Let's begin with a nanobody and its target, a DUF2067 domain-containing protein from the TACK group, of which our sequence may be just one domain.

The target: MTLKLHLRCSGFEECSQLVEEIIHAKGVNTSLIKYSVEGNGITVWIYGSRSEAYATKKALMNAYRRWRELHTSGGGRVSVRLSTLNKELGRPVPADAFIEVLKLMGIPIVKDSDRLIIHGTSPQEILSTAQDLSDRLTQISKAMPKMSRAAKSLVIAYSFFTREDPVESAKRLEESGVLVKEGVRISVKEEWRNLLRKLVGEKEGEN

The starting nanobody: QVQLQESGGGLVQAGGSLRLSCAASGNSYSARNMGWYRQAPGKEREFVAAITYNGVTIYADSVKGRFTISRDNAKNTVYLQMNSLKPEDTAVYYCASGPSDYWGQGTQVTVSS

Here is the predicted structure of the unmutated complex.
């Protein structure tokens, strides 16, 4: 059986990115598909038994939907799955820190199940912030593996605002008593979102 | 890819004021969130103040109440207004962007007693 799909994209670069997303998607058997790149999209032919073709179609449509979430024009509302952000960055987004950073920047954000609903900024700004925080998580996890999850969240979010290296931010927060060391472990004594708000808060931004 | 240019340093008496500027050029994406750091002779570089692209500020405890960071998006410029200056504020002040180490060359601030 043969199924035919048309997926919208614009221009060679964007459509090439969509093709890469599709052919590497889980559940897509590339030996059973052909595709053609056109000026305003790609056409995909799916071959195989009935069950194989429908399974491949489902995987393709899921991959296309994820790709579209990050290529929709940012008219003031973005709806994106955490799994889409993780895949786009190639590593985990620290979701709790990401949400709190956006809230402190005054960017409305709500988590609805596995989706983030974000207002008042662009997909490019969302990706840039998520990538920055993922980079910081990688750095601090490598440098300080005995840090608690809450302490890591505080450090990566705080260092995002200070623009410091996360390790330097962790040292400063330990020196001030915000982070505490118990043997080899580093933790917080207070809820980390409350600590972050005291460090960054708009009311305390006056001199 | 991003170039940062500090200005506004100089010699000032204790209790005086200075305004530092940091102009960003090149790819403006990398200059969206900016910070000020300082390094005195024989000391480690320390955080002073930072501002996000949409205006959220953060300060080191040692400068709260005396220093104000602000930005002018039309000029791609970030400012540090330094009031009630103390001899302890004497340092080279650096503008920086992002964890990928876009740094300016620094501007000297000297506060005499």
């Amino acid at each position: 059986m043969t199924l035919k799909l048309h997926l919208r994209c614009s221009g060679f670069e964007e459509c090439s990115q969509l093709v890469e997303e599709i052919i590497h998607a889980k559940g897509v058997n590339t030996s059973l598909i052909k595709y053609s790149v056109e000026g305003n999209g790609i056409t995909v032919w799916i071959y195989g038994s009935r069950s194989e073709a429908y399974a491949t179609k489902k995987a393709l449509m899921n991959a296309y939907r994820r790709w579209r979430e990050l290529h929709t024009s940012g008219g003031g509302r973005v709806s994106v799955r955490l799994s889409t952000l993780n895949k786009e960055l190639g590593r985990p987004v620290p979701a709790d820190a990401f949400i709190e950073v956006l809230k402190l920047m005054g960017i409305p954000i709500v988590k609805d199940s596995d989706r983030l609903i974000i207002h008042g900024t662009s997909p490019q700004e969302i990706l840039s912030t998520a990538q920055d925080l993922s980079d910081r998580l990688t750095q601090i996890s490598k440098a300080m593996p005995k840090m608690s999850r809450a302490a890591k969240s505080l450090v990566i979010a705080y260092s995002f605002f200070t623009r410091e290296d996360p390790v330097e931010s962790a040292k400063r927060l330990e020196e001030s008593g915000v982070l505490v060391k118990e043997g080899v472990r580093i933790s917080v004594k207070e809820e980390w979102r409350n600590l972050l708000r005291k460090l960054v808060g708009e009311k305390e931004g006056e001199n | 890819q991003v170039q940062l240019q500090e200005s506004g340093g100089g010699l000032v008496q204790a209790g005086g004021s200075l305004r530092l500027s940091c102009a960003a050029s090149g790819n403006s994406y990398s200059a969206r969130n900016m910070g000020w750091y300082r390094q005195a002779p024989g000391k480690e570089r320390e955080f002073v103040a930072a501002i996000t692209y949409n205006g959220v500020t953060i300060y080191a405890d040692s400068v709260k109440g005396r220093f104000t960071i602000s930005r002018d998006n039309a000029k791609n410029t970030v400012y540090l207004q330094m009031n009630s200056l103390k001899p302890e504020d004497t340092a080279v002040y650096y503008c920086a962007s992002g964890p990928s180490d876009y740094w300016g060359q620094g501007t000297q601030v000297t506060v005499s007693s």

Residues are numbered sequentially along each chain, not by an antibody scheme. Every structure and outcome here is computed, and real binding may differ.

The nanobody sits with CDR2 against a largely hydrophobic target patch formed by Met105, Tyr158, Phe161, Thr162 and Val200. Its framework residues Tyr37 and Phe47 meet the target stretch from Thr162 to Glu164. In CDR1, Arg32 forms a salt bridge with the target's Glu125, while CDR3 reaches the target's Asp132 and Arg136. Each trial makes a mutation in the best design so far, which we'll call the incumbent.

## Trial 1: Ile58Leu

We start in CDR2, where Ile58 rests against the target's Tyr158, Phe161, Thr162 and Val200. With Ile58Leu, predicted binding is greatly weakened relative to the incumbent, and no reliable pose emerges. Leucine is the same size but branches farther from the backbone, so shape probably matters here.

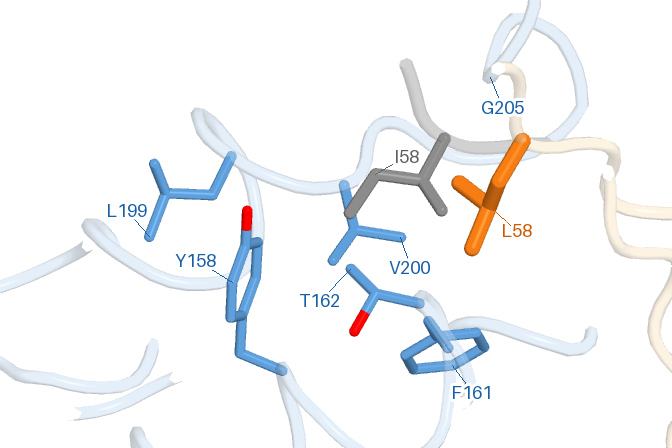
Ile58Leu near the target's Tyr158, Phe161, Thr162 and Val200, with the old side chain gray, the new one orange and target residues blue. Here and below, any dashes link polar atoms that lie close in one sampled model; the text goes by what most predictions agree on, which may be fewer bonds.

## Trial 2: Ile58Trp

Now Ile58Trp puts a double ring against that same patch. Following this mutation, the binder is expected to bind far more weakly, and its placement becomes uncertain. A site that rejects even leucine may have little room for tryptophan.

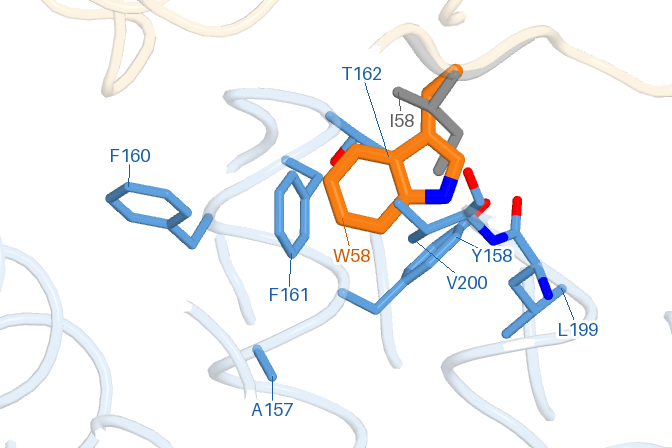
Ile58Trp laid onto the earlier pose, near the target's Tyr158, Phe161 and Val200.

## Trial 3: Tyr53Trp

Tyr53, also in CDR2, contacts the target's Met105 and Glu125 and hydrogen-bonds to its Thr121. With Tyr53Trp included, the binder is predicted to underperform the incumbent. We get no dependable pose, but losing the hydroxyl and enlarging the ring could both contribute.

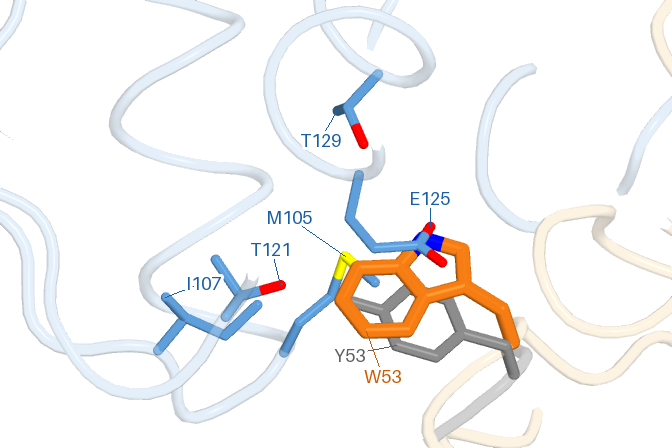
Tyr53Trp near the target's Met105, Thr121 and Glu125.

## Trial 4: Val56Ile

Val56Ile adds a carbon to a CDR2 side chain that lies on the target's Met105 and Phe161. Our model suggests that this severely hinders recognition, and it cannot settle on a pose. Perhaps a longer branched hydrocarbon fits awkwardly in this arrangement.

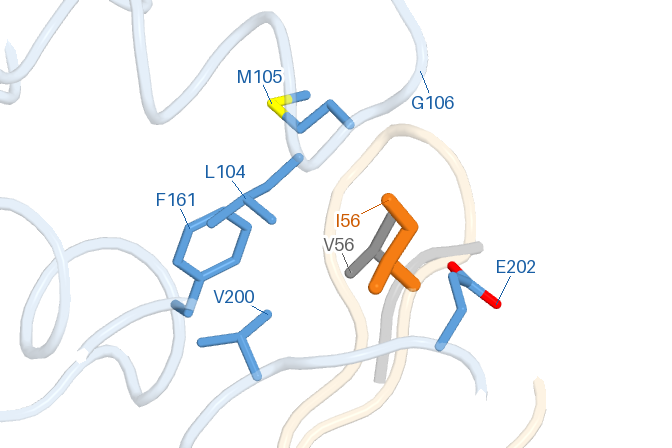
Val56Ile laid onto the earlier pose, near the target's Met105, Phe161 and Val200.

## Trial 5: Met34Val

In CDR1, Met34 only grazes the target's Arg163. For Met34Val, the prediction is sharply weakened binding, with no trustworthy pose. The contacts don't explain this, though methionine here commonly supports the nanobody's own core.

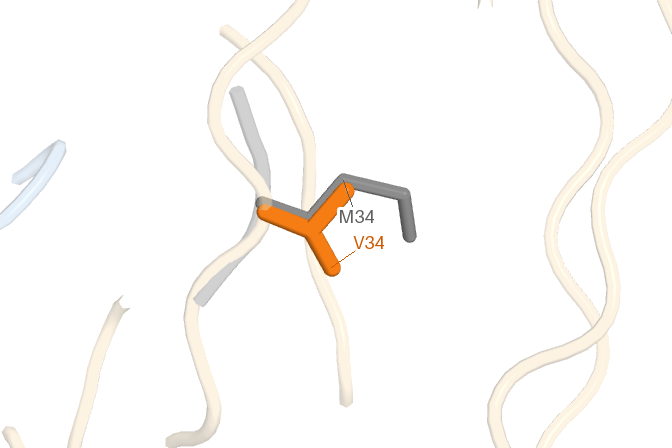
Met34Val laid onto the earlier pose, with no target residue close enough to draw.

## Trial 6: Pro99Val

Over in CDR3, Pro99 leans on the target's Asp132 and Arg136. Following Pro99Val, the binder is predicted to bind more weakly, and its position is unresolved. Proline restricts the backbone, so valine may leave this short loop less well organized.

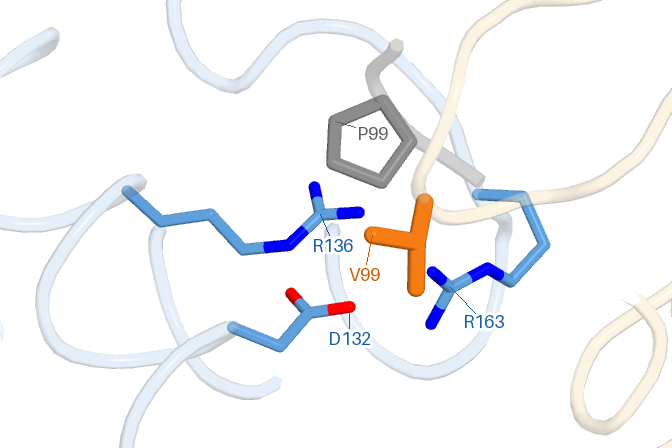
Pro99Val laid onto the earlier pose, near the target's Asp132 and Arg136.

## Trial 7: Ala50Pro

Ala50, at the base of CDR2, touches the target's Thr162. As long as Ala50Pro is included, the binder is expected to outbind the incumbent, so we carry it forward.

Pro50 packs against the target's Phe161, and the pose shifts. The binder's Tyr29 leaves the target's Ser128 for Gly120, Thr121 and Ser122. The binder's Arg32 gives up its salt bridge, and its Asn33 loses touch with the target's Arg163. Proline's nonpolar ring plausibly suits the aromatic surface, although the reseating may matter as much.

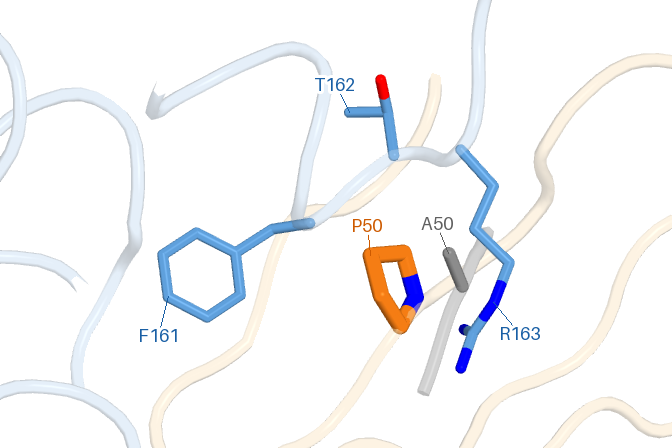
Ala50Pro near the target's Phe161, Thr162 and Arg163.

## Trial 8: Tyr29Phe

Tyr29Phe removes the hydroxyl from the CDR1 ring now lying along the target's Gly120, Thr121 and Ser122. Our model suggests that this badly hinders recognition, leaving no credible pose. That polar loop may prefer a ring with a polar tip, though no specific hydrogen bond is evident.

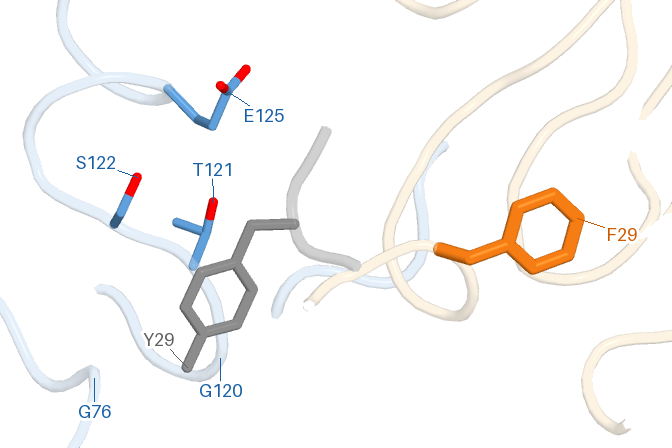
Tyr29Phe laid onto the earlier pose, near the target's Gly120, Thr121 and Ser122.

## Trial 9: Val56Asn

In the shifted pose, the binder's Val56 contacts the target's Val200. With Val56Asn, predicted binding improves, and this becomes the incumbent.

Asn56 keeps that contact, reaches the target's Glu202 and hydrogen-bonds to the backbone of its Leu104. The binder's Asn33 and Thr52 also gain contacts with the target's Phe161 and Leu104, respectively. The amide likely helps by satisfying a backbone group, which neither valine nor isoleucine can do with its side chain.

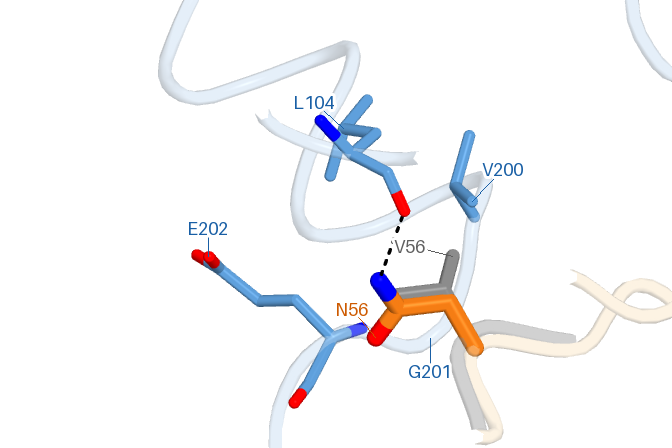
Val56Asn near the target's Leu104, Val200 and Glu202.

## Trial 10: Ser97Leu

Ser97, in CDR3, hydrogen-bonds through its backbone to the target's Arg163. Following Ser97Leu, we expect far weaker binding, and the model finds no convincing placement. Leucine has the same backbone atoms, so its bulk may be disturbing the loop that presents them.

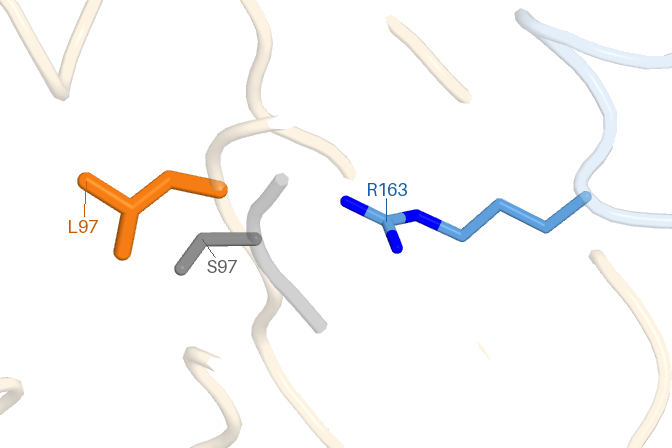
Ser97Leu near the target's Arg163.

## Trial 11: Ile58Trp

We return to Ile58Trp in the current incumbent, whose Ile58 touches the target's Tyr158, Thr162 and Val200. With tryptophan included, the binder is predicted to fall far short of the incumbent, again without a reliable pose. The shift has apparently made no room for it.

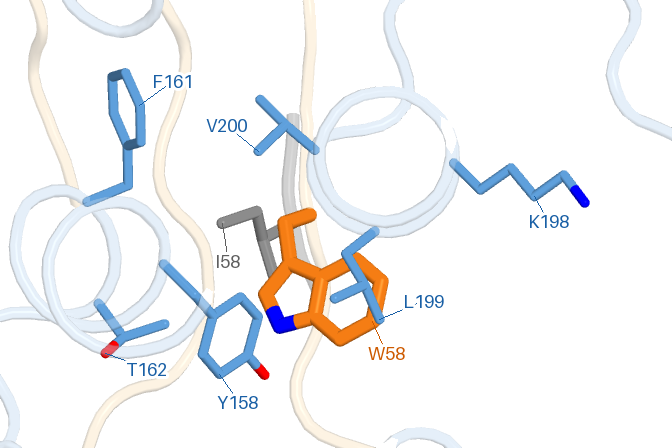
Ile58Trp laid onto the earlier pose, near the target's Tyr158, Thr162 and Val200.

## Trial 12: Asn56Tyr

Asn56Tyr replaces the amide that bonds to the target's Leu104 backbone and touches its Val200 and Glu202. Our model suggests that recognition is essentially unaffected, so Asn56 stays.

Tyr56 lies against the target's Leu104, Val200 and Lys203 and hydrogen-bonds to its Arg197, while the binder's Tyr29 loses the target's Ser122. One hydrogen bond seems to stand in for another. Notice that a large side chain fits in this pose, so polarity may count for more than size.

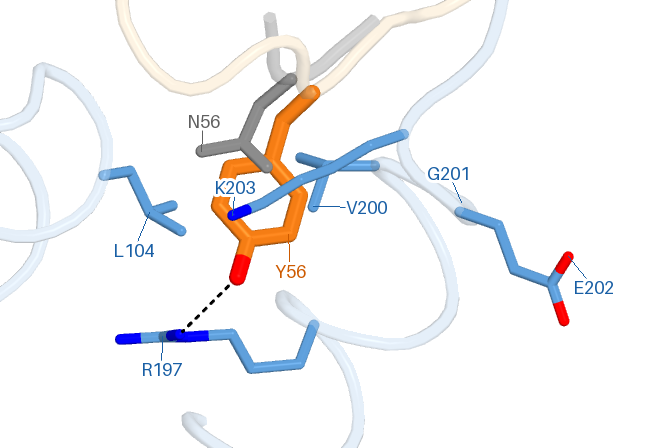
Asn56Tyr near the target's Leu104, Arg197, Val200 and Lys203.

## Trial 13: Asp101Thr

In CDR3, Asp101 forms a salt bridge with the target's Arg163. For Asp101Thr, the predicted binding is much weaker than the incumbent's.

Thr101 makes no lasting contact, and the pose moves. The binder's Asn33 and Ile58 lose the target's Phe161 and Thr162, respectively, and its Thr57 loses a backbone hydrogen bond to the target's Val200. The charge pair probably anchors the wider interface.

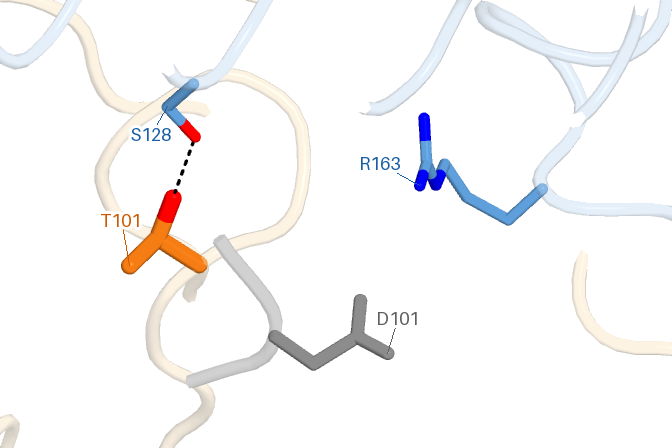
Asp101Thr near the target's Ser128 and Arg163.

## Trial 14: Asn33Ser

Asn33, in CDR1, now rests on the target's Met105 and Phe161. Following Asn33Ser, the binder is expected to bind much more weakly, with its pose in doubt. Serine may simply be too short to fill the space.

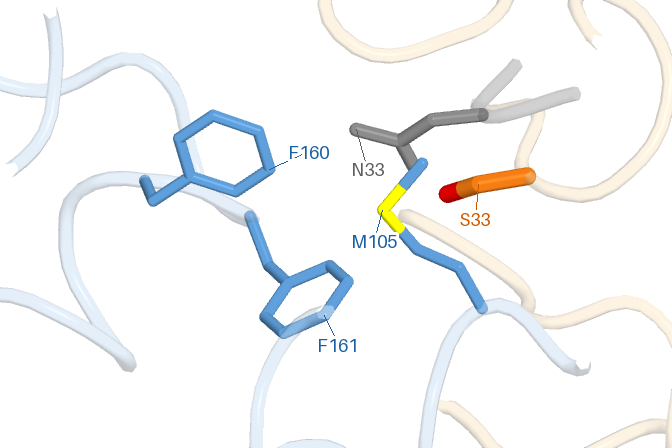
Asn33Ser near the target's Met105 and Phe161.

## Trial 15: Ser30Lys

Nearby, the binder's Ser30 just brushes the target's Glu125. With Ser30Lys included, the binder is predicted to underperform the incumbent.

You might expect a salt bridge, but Lys30 finds no stable partner. The binder's Tyr29 loses the target's Gly120, and its Asn56 loses the bond to the target's Leu104. The long side chain may unsettle the fit while earning nothing.

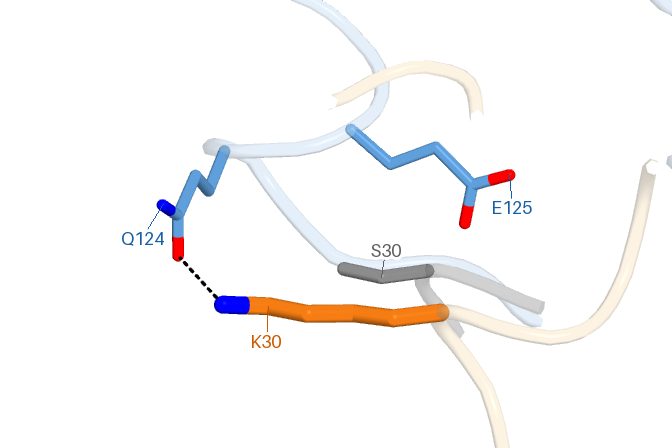
Ser30Lys near the target's Gln124 and Glu125.

## Trial 16: Tyr29Asn

Tyr29Asn swaps the ring on the target's Gly120, Thr121 and Ser122 for a small amide. Our model suggests that this strongly hinders recognition.

Asn29 hardly reaches the target's Gly120, the pose shifts, and the binder's Asn56 again loses its bond to the target's Leu104. Taken with the phenylalanine result, this implies that both ring and hydroxyl matter.

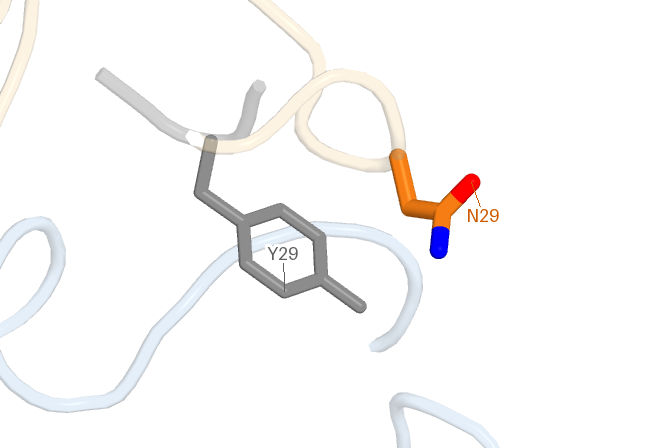
Tyr29Asn with the old binder laid onto the new pose and no target residue close enough to draw.

## Trial 17: Gly98Tyr

Gly98, in CDR3, makes only glancing contact with the target's Arg163. With Gly98Tyr, predicted binding improves relative to the incumbent, and we keep the mutation.

Tyr98 nestles against the target's Phe160, Phe161 and Arg163, and the binder's Asn54 gains contact with the target's Met105 and Gly106. In exchange, the binder's Asn33 leaves Phe161, and its Tyr37 loses hydrogen bonds to Arg163 and the Phe161 backbone. A ring suits aromatic and arginine neighbors, and filling the space glycine left probably outweighs those losses.

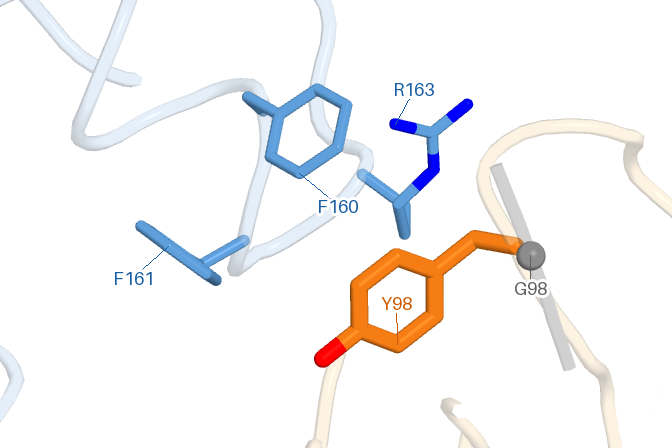
Gly98Tyr near the target's Phe160, Phe161 and Arg163.

## What this target wants

The best design combines Ala50Pro, Val56Asn and Gly98Tyr. It has a confidently modelled interface and is predicted to bind far better than our starting point.

Its sequence: QVQLQESGGGLVQAGGSLRLSCAASGNSYSARNMGWYRQAPGKEREFVAPITYNGNTIYADSVKGRFTISRDNAKNTVYLQMNSLKPEDTAVYYCASYPSDYWGQGTQVTVSS

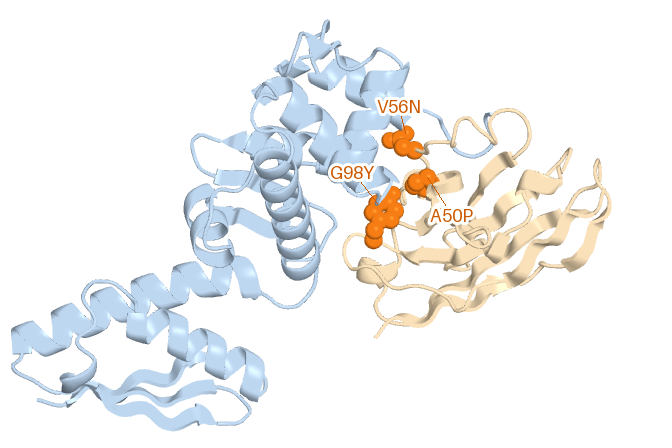
The whole final complex, with the target pale blue, the binder pale orange and side chains that differ from the start as orange spheres.

The predictions favor closely fitted packing around the target's Phe160, Phe161 and Thr162, supplied by the binder's Pro50 and Tyr98, with Ile58 against the target's Tyr158 and Val200. At binder position 56 they favor a side chain that can hydrogen-bond, with asparagine and tyrosine about equal. They also favor keeping the binder's Asp101 opposite the target's Arg163, Tyr29 on the loop around the target's Thr121, and Asn33 against the target's Met105.

On the binder, the predictions argue against reshaping Ile58, enlarging Ser97 or Tyr53, replacing Met34 or Pro99 with valine, and adding lysine at position 30 just because an acid lies nearby. Extra bulk is favored where a ring meets open aromatic surface, and snug contacts appear best left as they are.